# Charge and shape at a nanobody interface with a DUF4157 domain

A surface that mixes acidic, basic and nonpolar side chains poses a difficult chemical problem: a binder must cover the hydrophobic patches while compensating any charges it removes from water. The largely helical site considered here, on a DUF4157 domain-containing protein from Myxococcota, is such a surface. All structures and affinity changes described below are computed, and none rests on an experimental measurement.

Target sequence: MKAIDTREARLRLDTYIEELARRPHPVRIVRKGGCWHQRCAAAGLKLVTFGGQRTYLTHYVTTLGRTIYVPDDFDTWSPTRAWQILRHELVHVAQFERYGWGLMILLYGVLPLPLGLSWFRARFEMEAYAETLRAVAESEGMDVARSIELREEIVRRFTGPDYAWMWPFPGMVRRWIAEALARIEREGVAVKAEPSA

Starting nanobody sequence: QLQLQESGPGLVKPSETLSLTCTVSGGSVSDGLDEWSWIRQPPGKGLEWIGSIESGRSPDYNPSLKNRVTISVDTSKNQFSLKLSSVTAADTAVYYCARSRLGDRTALSRGQGTLVTVSS

Predicted structure:
Amino acid sequence: MKAIDTREARLRLDTYIEELARRPHPVRIVRKGGCWHQRCAAAGLKLVTFGGQRTYLTHYVTTLGRTIYVPDDFDTWSPTRAWQILRHELVHVAQFERYGWGLMILLYGVLPLPLGLSWFRARFEMEAYAETLRAVAESEGMDVARSIELREEIVRRFTGPDYAWMWPFPGMVRRWIAEALARIEREGVAVKAEPSA
Amino acid sequence: QLQLQESGPGLVKPSETLSLTCTVSGGSVSDGLDEWSWIRQPPGKGLEWIGSIESGRSPDYNPSLKNRVTISVDTSKNQFSLKLSSVTAADTAVYYCARSRLGDRTALSRGQGTLVTVSS
């Protein structure tokens, strides 16, 4: 059973979306199917990967500046998963705000270079995955957030084709995840209400 | 590669139970990171979430359908199923099964869909 029922999870998501829209510099959520530059990016990824990256428009959530681009089927995601991904993507919004468009595109967009030339991209993504781990701890519990299965799924994102092998060093990624989890535990996800018998 | 295939009768009479099965290949319905969903699209309308199930947990259902819907998993056949009782013409739709993977920044992996018509 999930930690909260579906109506509460929907309210959490809707409240979060309203907060994003009410920021001093609002964050927009846009469906990717209607965006020509997203179509161009998808075509480019497909070409560069020899067809290996065919799912950009239909699968990937991406952020540019203060705009989060979501797949057209985003409204059919479970509320908890949608909330978790928006938490992740807001980290990228904050990165754009911190570094500006030019520097962010330069650092994130040095692609696809094997063996470490994408490490700025990898660091930016690890910061965002740290927020994913925290959102999972809040919504699914700390045991799920630290599970070996989730760790290895995240490692695959860095070392595999879905993100163009941005950081193919799984041992380093595992250490980064362990550091993020340790920080989450120290900072007080209030994990223990009562000792179980 | 994960593949999802919906199967079941394409025609159901009013007041009866719609029953669909999703067969999973290239993955396991018992995977602890996966959430398995049923989604439908009535003709000329948008996609509607019906419900979801994670392995080893109780299903979550769309509140508007909660009293009529049952989602279950058959790990021996690597399948999950939908039963929607007391159907009416409003339940005519293309039905899709889908997978959402925890920690994934991507859209649901979705089957091709099967049309179910509720008609006398």

Numbering is sequential along each chain and follows no antibody scheme. In the starting model, the nanobody's third complementarity-determining region (CDR3) stretches from target Glu153 and Arg157 to the target loop containing His59, Tyr60 and Val61. CDR1, CDR2 and the framework add surrounding contacts. Every mutation is in the binder, and each mutant is built on and compared with the running best, initially the starting design.

## The Leu150 patch and the His59 loop

The first mutant combines Asp31 to Ser in CDR1 with Leu102 to Ala in CDR3, and predicted affinity decreases sharply. Binder Asp31 has no persistent partner, whereas Leu102 rests against target Arg81, Val136 and Leu150. The mutant cannot be placed reliably on the target. Shortening the leucine probably removes useful nonpolar contact, although the two mutations are not tested separately.

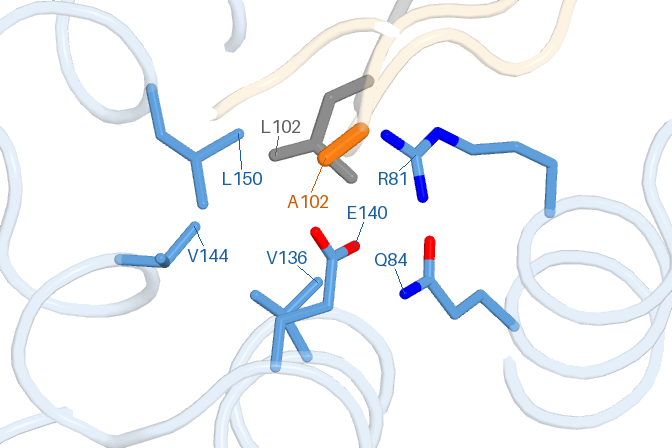
Leu102 to Ala near target Arg81, Val136 and Leu150, with the old side chain in gray, the new one in orange and target residues in blue. Here and below, any dashes link polar atoms that lie close in one sampled model; some don't hold up in repeat predictions, and the text doesn't count them.

Thr106 to Ile with Ala107 to Leu, both in CDR3, also gives a large decrease in predicted affinity. Binder Thr106 originally lies against target His59 and Tyr60, while Ala107 touches target His59 and Pro71 and forms a main-chain hydrogen bond with His59. No dependable binding mode remains, perhaps because the added bulk holds the two backbones apart.

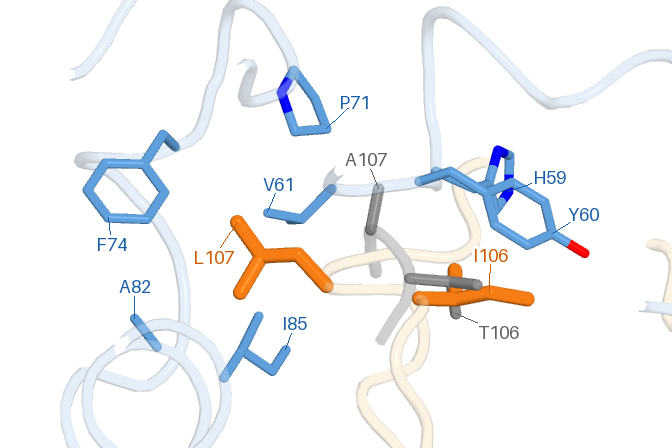
Thr106 to Ile and Ala107 to Leu beside target His59, Tyr60, Val61 and Pro71.

When Glu35 to Leu in CDR1 accompanies Ala107 to Phe, predicted affinity decreases steeply and the complex is poorly defined. Leucine can reproduce neither the glutamate's salt bridge to target Lys2 nor its hydrogen bond to target Ser78. Phenylalanine, meanwhile, puts a ring where a methyl group fitted. Either change could account for the loss.

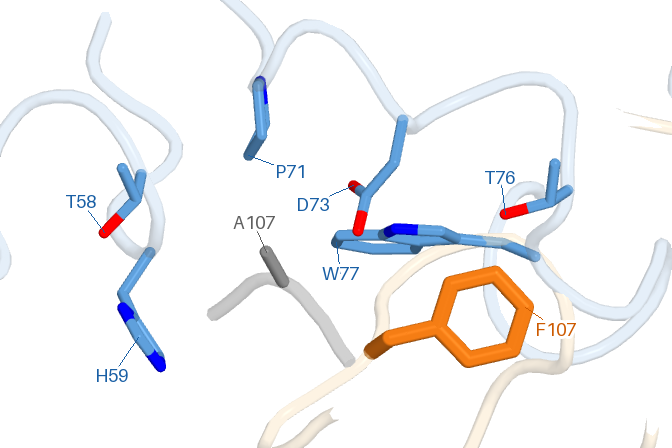
Ala107 to Phe laid onto the earlier design's pose, with target His59, Pro71, Asp73 and Trp77.

Ala107 to Pro, made alone, decreases predicted affinity. The proline contacts target Trp77 instead of His59 and Pro71 and, lacking an amide hydrogen, cannot donate a backbone hydrogen bond. The main-chain bond to target His59 disappears, as does that between binder Arg105 and target Val61. New contacts, including a salt bridge from binder Arg110 to target Asp73, apparently do not make up for this lost pairing.

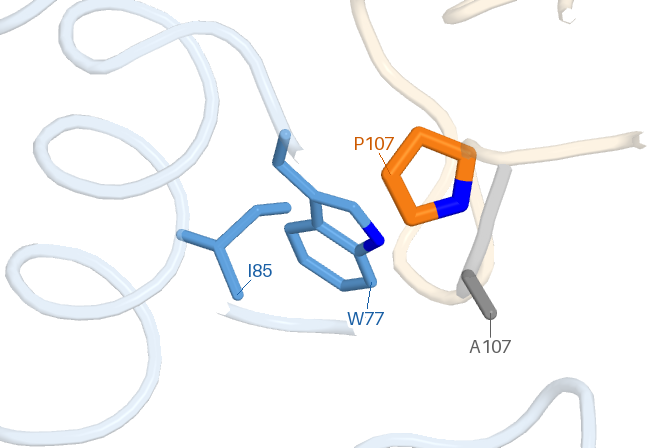
Ala107 to Pro near target Trp77 and Ile85, with the old binder laid onto the new pose.

## The charged helical surface

Pairing Arg57 to Asp in CDR2 with Ser100 to Glu in CDR3 leaves predicted affinity essentially unchanged. Binder position 57 exchanges a salt bridge to target Glu140 for a hydrogen bond to the backbone of target Met1. Glu100 forms a salt bridge with target Arg81, where serine made a hydrogen bond, but binder Glu54 loses its own bridge to that arginine. Gains and losses seem to cancel, and neither mutation is retained.

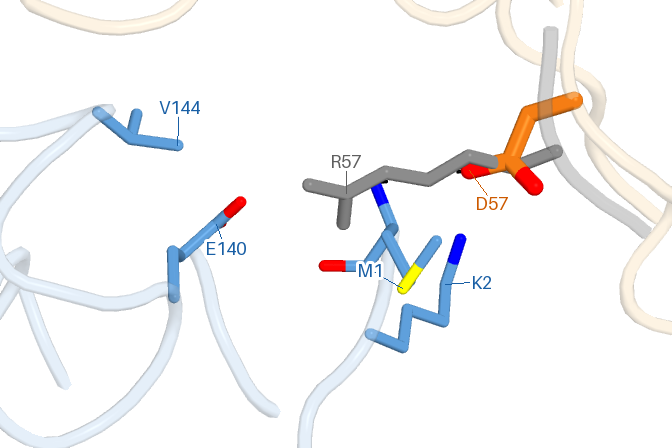
Arg57 to Asp with target Met1, Lys2, Glu140 and Val144.

The CDR3 mutations Arg101 to Tyr and Arg105 to Leu together decrease predicted affinity greatly. In the running best, Arg101 forms a salt bridge with target Glu153, while Arg105 bridges to target Glu89 and Glu125 and hydrogen-bonds to target His88 and Tyr163. The mutant has no trustworthy pose, plausibly because both acidic regions lose their positive partner.

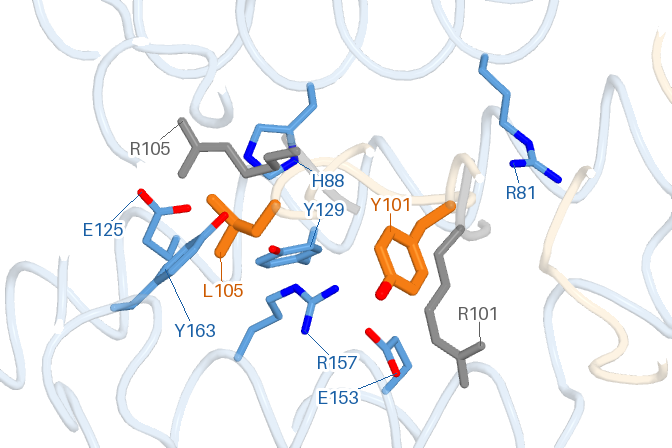
Arg101 to Tyr and Arg105 to Leu laid onto the earlier design's pose, near target His88, Glu125 and Glu153.

With Leu33 to Phe in CDR1, the decrease in predicted affinity is again large. The leucine fits against target Glu149, Leu150 and Glu153, but the phenylalanine mutant settles into no clear orientation. Since both side chains are hydrophobic, the likely difficulty is the size and rigidity of the ring.

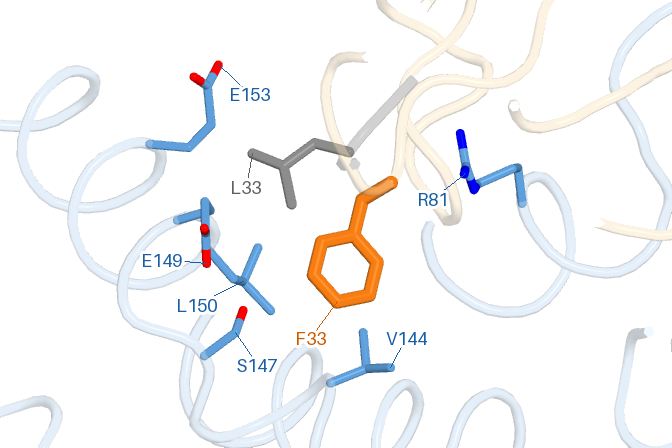
Leu33 to Phe laid onto the earlier design's pose, beside target Glu149, Leu150 and Glu153.

Changing only Arg105 to Trp decreases predicted affinity and leaves the binding geometry uncertain. An indole offers a broad surface and one hydrogen-bond donor, but no charge to replace the arginine's salt bridges with target Glu89 and Glu125. Bulk alone therefore appears insufficient here. The starting design remains the running best.

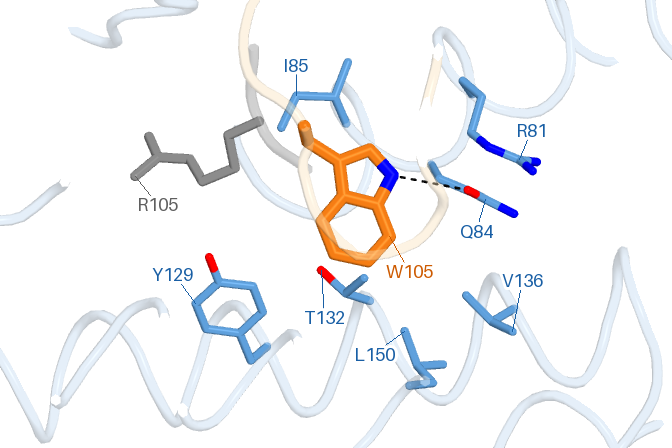
Arg105 to Trp with target Arg81, Gln84, Ile85 and Tyr129.

## CDR3 at Tyr60, His59 and Glu153

Tyr61 to Phe in CDR2, combined with Thr106 to Gln, increases predicted affinity, and both are carried forward. Either aromatic residue only grazes target Thr6, and glutamine lies against target His59 and Tyr60 as threonine did. Elsewhere, binder Trp49 gains contact with target Thr76, and binder Asp60 hydrogen-bonds to target Thr6. The local contacts do not explain the increase, and neither mutation can be credited alone.

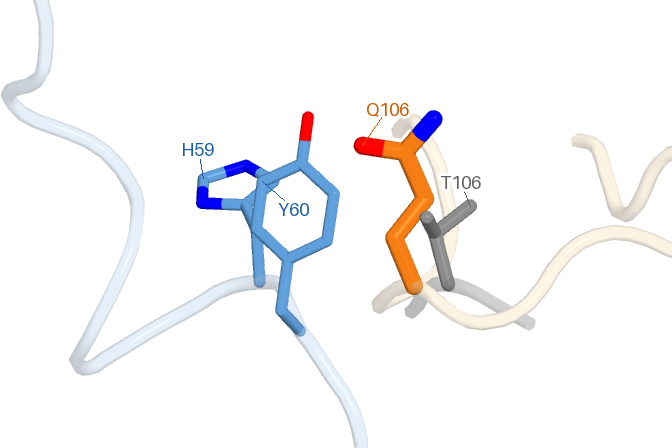
Thr106 to Gln beside target His59 and Tyr60.

On this background, Ala107 to Ser increases predicted affinity and joins the running best. Serine keeps the main-chain bond to target His59, though alanine's packing with His59 and Pro71 is absent from this model. The backbone of binder Leu33 also gains a hydrogen bond to target Arg81. A small polar side chain may suit the loop's surroundings while still letting the backbones meet.

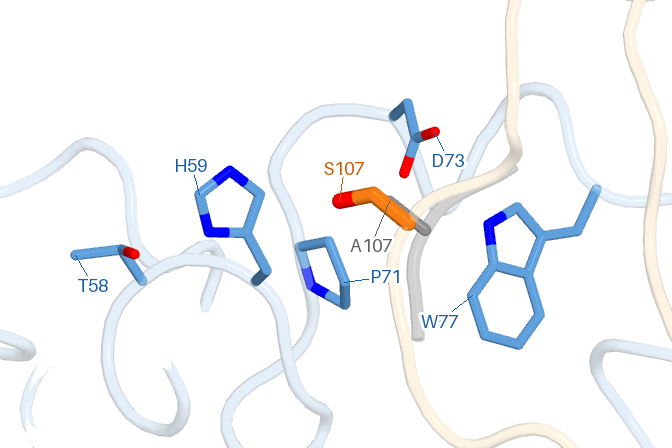
Ala107 to Ser among target His59, Pro71, Asp73 and Trp77.

The single mutation Arg101 to His produces a large decrease in predicted affinity, with no reliable complex. Arginine both lies along target Glu153 and pairs with its carboxylate. Histidine is shorter and mostly uncharged at neutral pH, so it probably cannot sustain that interaction.

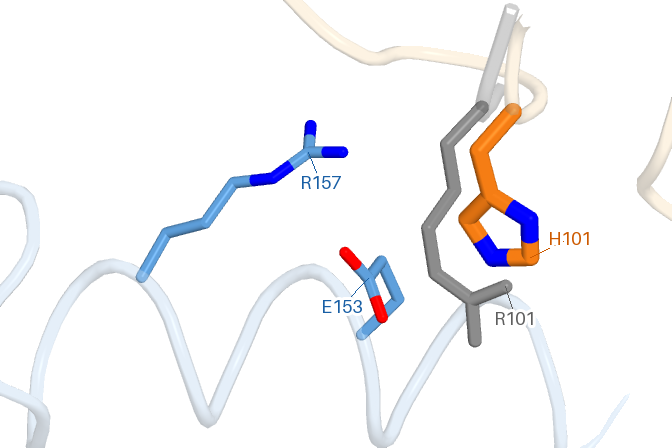
Arg101 to His near target Glu153 and Arg157.

For Ser107 to Phe, predicted affinity decreases markedly. The serine's backbone pairing with target His59 gives way to an unresolved binding mode. Because phenylalanine is now the only change, this mutant strengthens the inference that position 107 has little room for a large side chain.

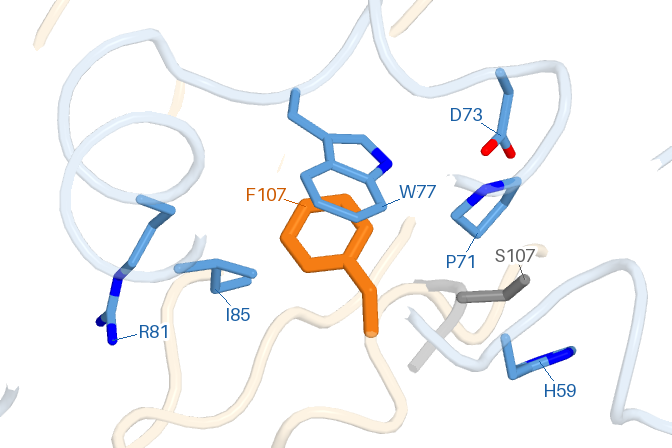
Ser107 to Phe with target His59, Pro71, Asp73 and Trp77.

A mutant carrying Arg101 to Lys and Gln106 to Leu shows a steep decrease in predicted affinity and cannot be positioned with confidence. Lysine keeps the charge that pairs with target Glu153, but lacks arginine's reach and planar array of donors. Leucine cannot make the hydrogen bond to target Tyr60 that Gln106 forms in the running best. Their separate contributions are unknown.

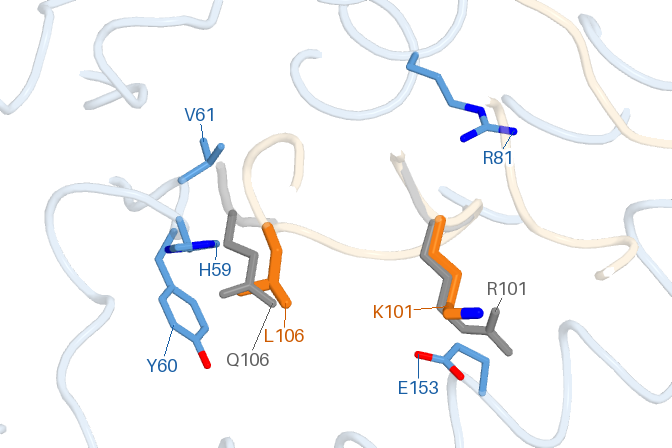
Arg101 to Lys and Gln106 to Leu with target His59, Tyr60 and Glu153.

## The Ile154 patch and the acidic sites

Introducing Glu54 to Val in CDR2 and Gly103 to Ile in CDR3 increases predicted affinity, and both are kept. Valine makes no lasting contact, giving up the glutamate's salt bridge to target Arg81 but also removing a negative charge near target Glu140. Where glycine offered a backbone hydrogen bond to target Arg157, isoleucine nestles among target Thr132, Leu150, Glu153, Ile154 and Arg157. Added burial, relief of repulsion or both may be responsible.

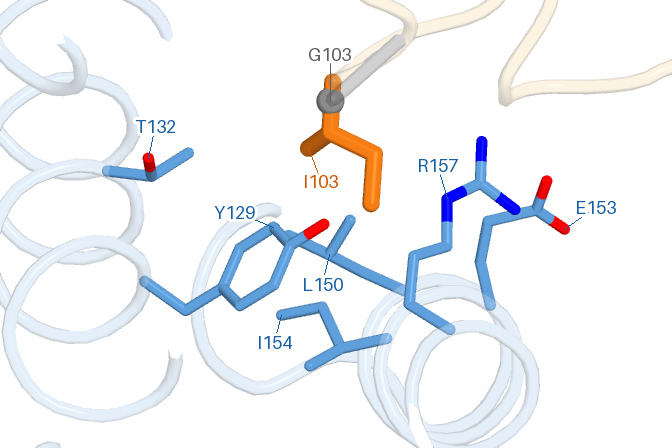
Gly103 to Ile among target Thr132, Leu150, Glu153, Ile154 and Arg157.

Ser58 to Asp in CDR2, together with Arg101 to Tyr, sharply decreases predicted affinity, and no convincing pose emerges. Binder Ser58 has no consistent target contact, so suspicion falls on the loss of the salt bridge from Arg101 to target Glu153. This agrees with the histidine mutant, although an effect of the added aspartate cannot be excluded.

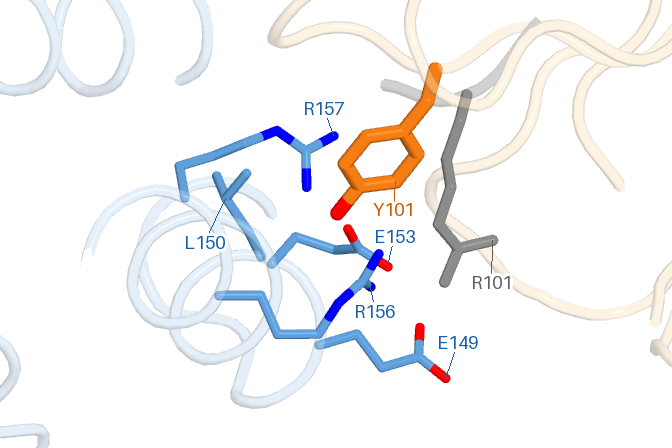
Arg101 to Tyr near target Glu149, Glu153, Arg156 and Arg157.

When Arg105 to Asn is paired with Ser107 to Asp, predicted affinity decreases greatly. Asparagine only brushes the site that arginine filled, losing the salt bridges to target Glu89 and Glu125 and the backbone bond to target Val61. Aspartate still touches target His59 but loses serine's hydrogen bonds, which in the running best reach both His59 and target Asp73. Repulsion from Asp73 may add to the cost.

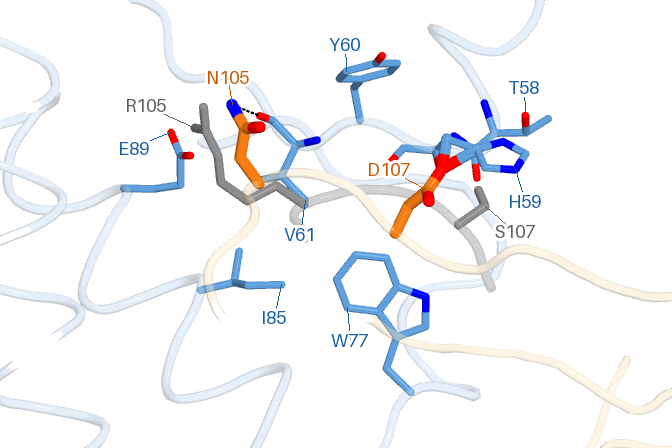
Arg105 to Asn and Ser107 to Asp with target His59, Val61, Ile85 and Glu89.

Ser52 to Tyr in CDR2 with Arg105 to Tyr decreases predicted affinity. Binder Tyr52 rests against target Ser78, which serine scarcely reached. Tyr105 preserves the backbone bond to target Val61, the hydrogen bond to target His88 and the surrounding packing, and adds contact with target Tyr129. Both salt bridges are gone, however, which suggests that filling this site does not substitute for matching its charge.

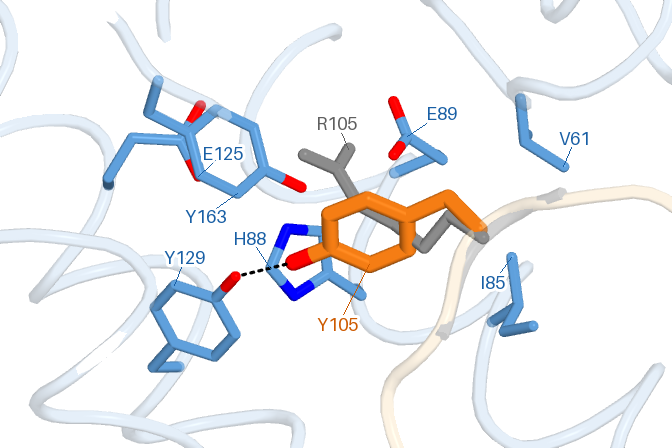
Arg105 to Tyr among target Val61, His88, Glu89, Glu125 and Tyr129.

## The interface as a whole

The best design overall carries Glu54 to Val, Tyr61 to Phe, Gly103 to Ile, Thr106 to Gln and Ala107 to Ser. Its interface is modelled with confidence, and its predicted affinity is far higher than that of the starting nanobody.

Final sequence: QLQLQESGPGLVKPSETLSLTCTVSGGSVSDGLDEWSWIRQPPGKGLEWIGSIVSGRSPDFNPSLKNRVTISVDTSKNQFSLKLSSVTAADTAVYYCARSRLIDRQSLSRGQGTLVTVSS

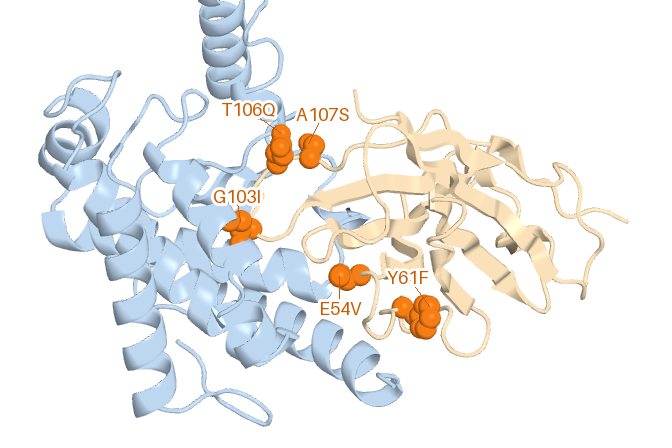
The whole final complex, with the target in pale blue, the binder in pale orange and side chains that differ from the start as orange spheres.

The predictions favor an interface carried mainly by CDR3, with Arg101 facing target Glu153 and Arg105 reaching target Glu89 and Glu125. Every mutant that replaces either arginine has lower predicted affinity. Around target Leu150 they favor aliphatic side chains, namely binder Leu33, Leu102 and Ile103, although the evidence for the latter two comes from double mutants. Along the target's His59 loop, they favor a small residue at binder position 107, serine being the best tried, and are compatible with a polar one such as glutamine at 106. A neutral residue at binder position 54 may also help near target Glu140.

The changes to avoid, on these predictions, are an aromatic ring at binder position 33, uncharged replacements for the two arginines, and proline, bulk or probably a negative charge at 107, where the binder's backbone pairs with the target's.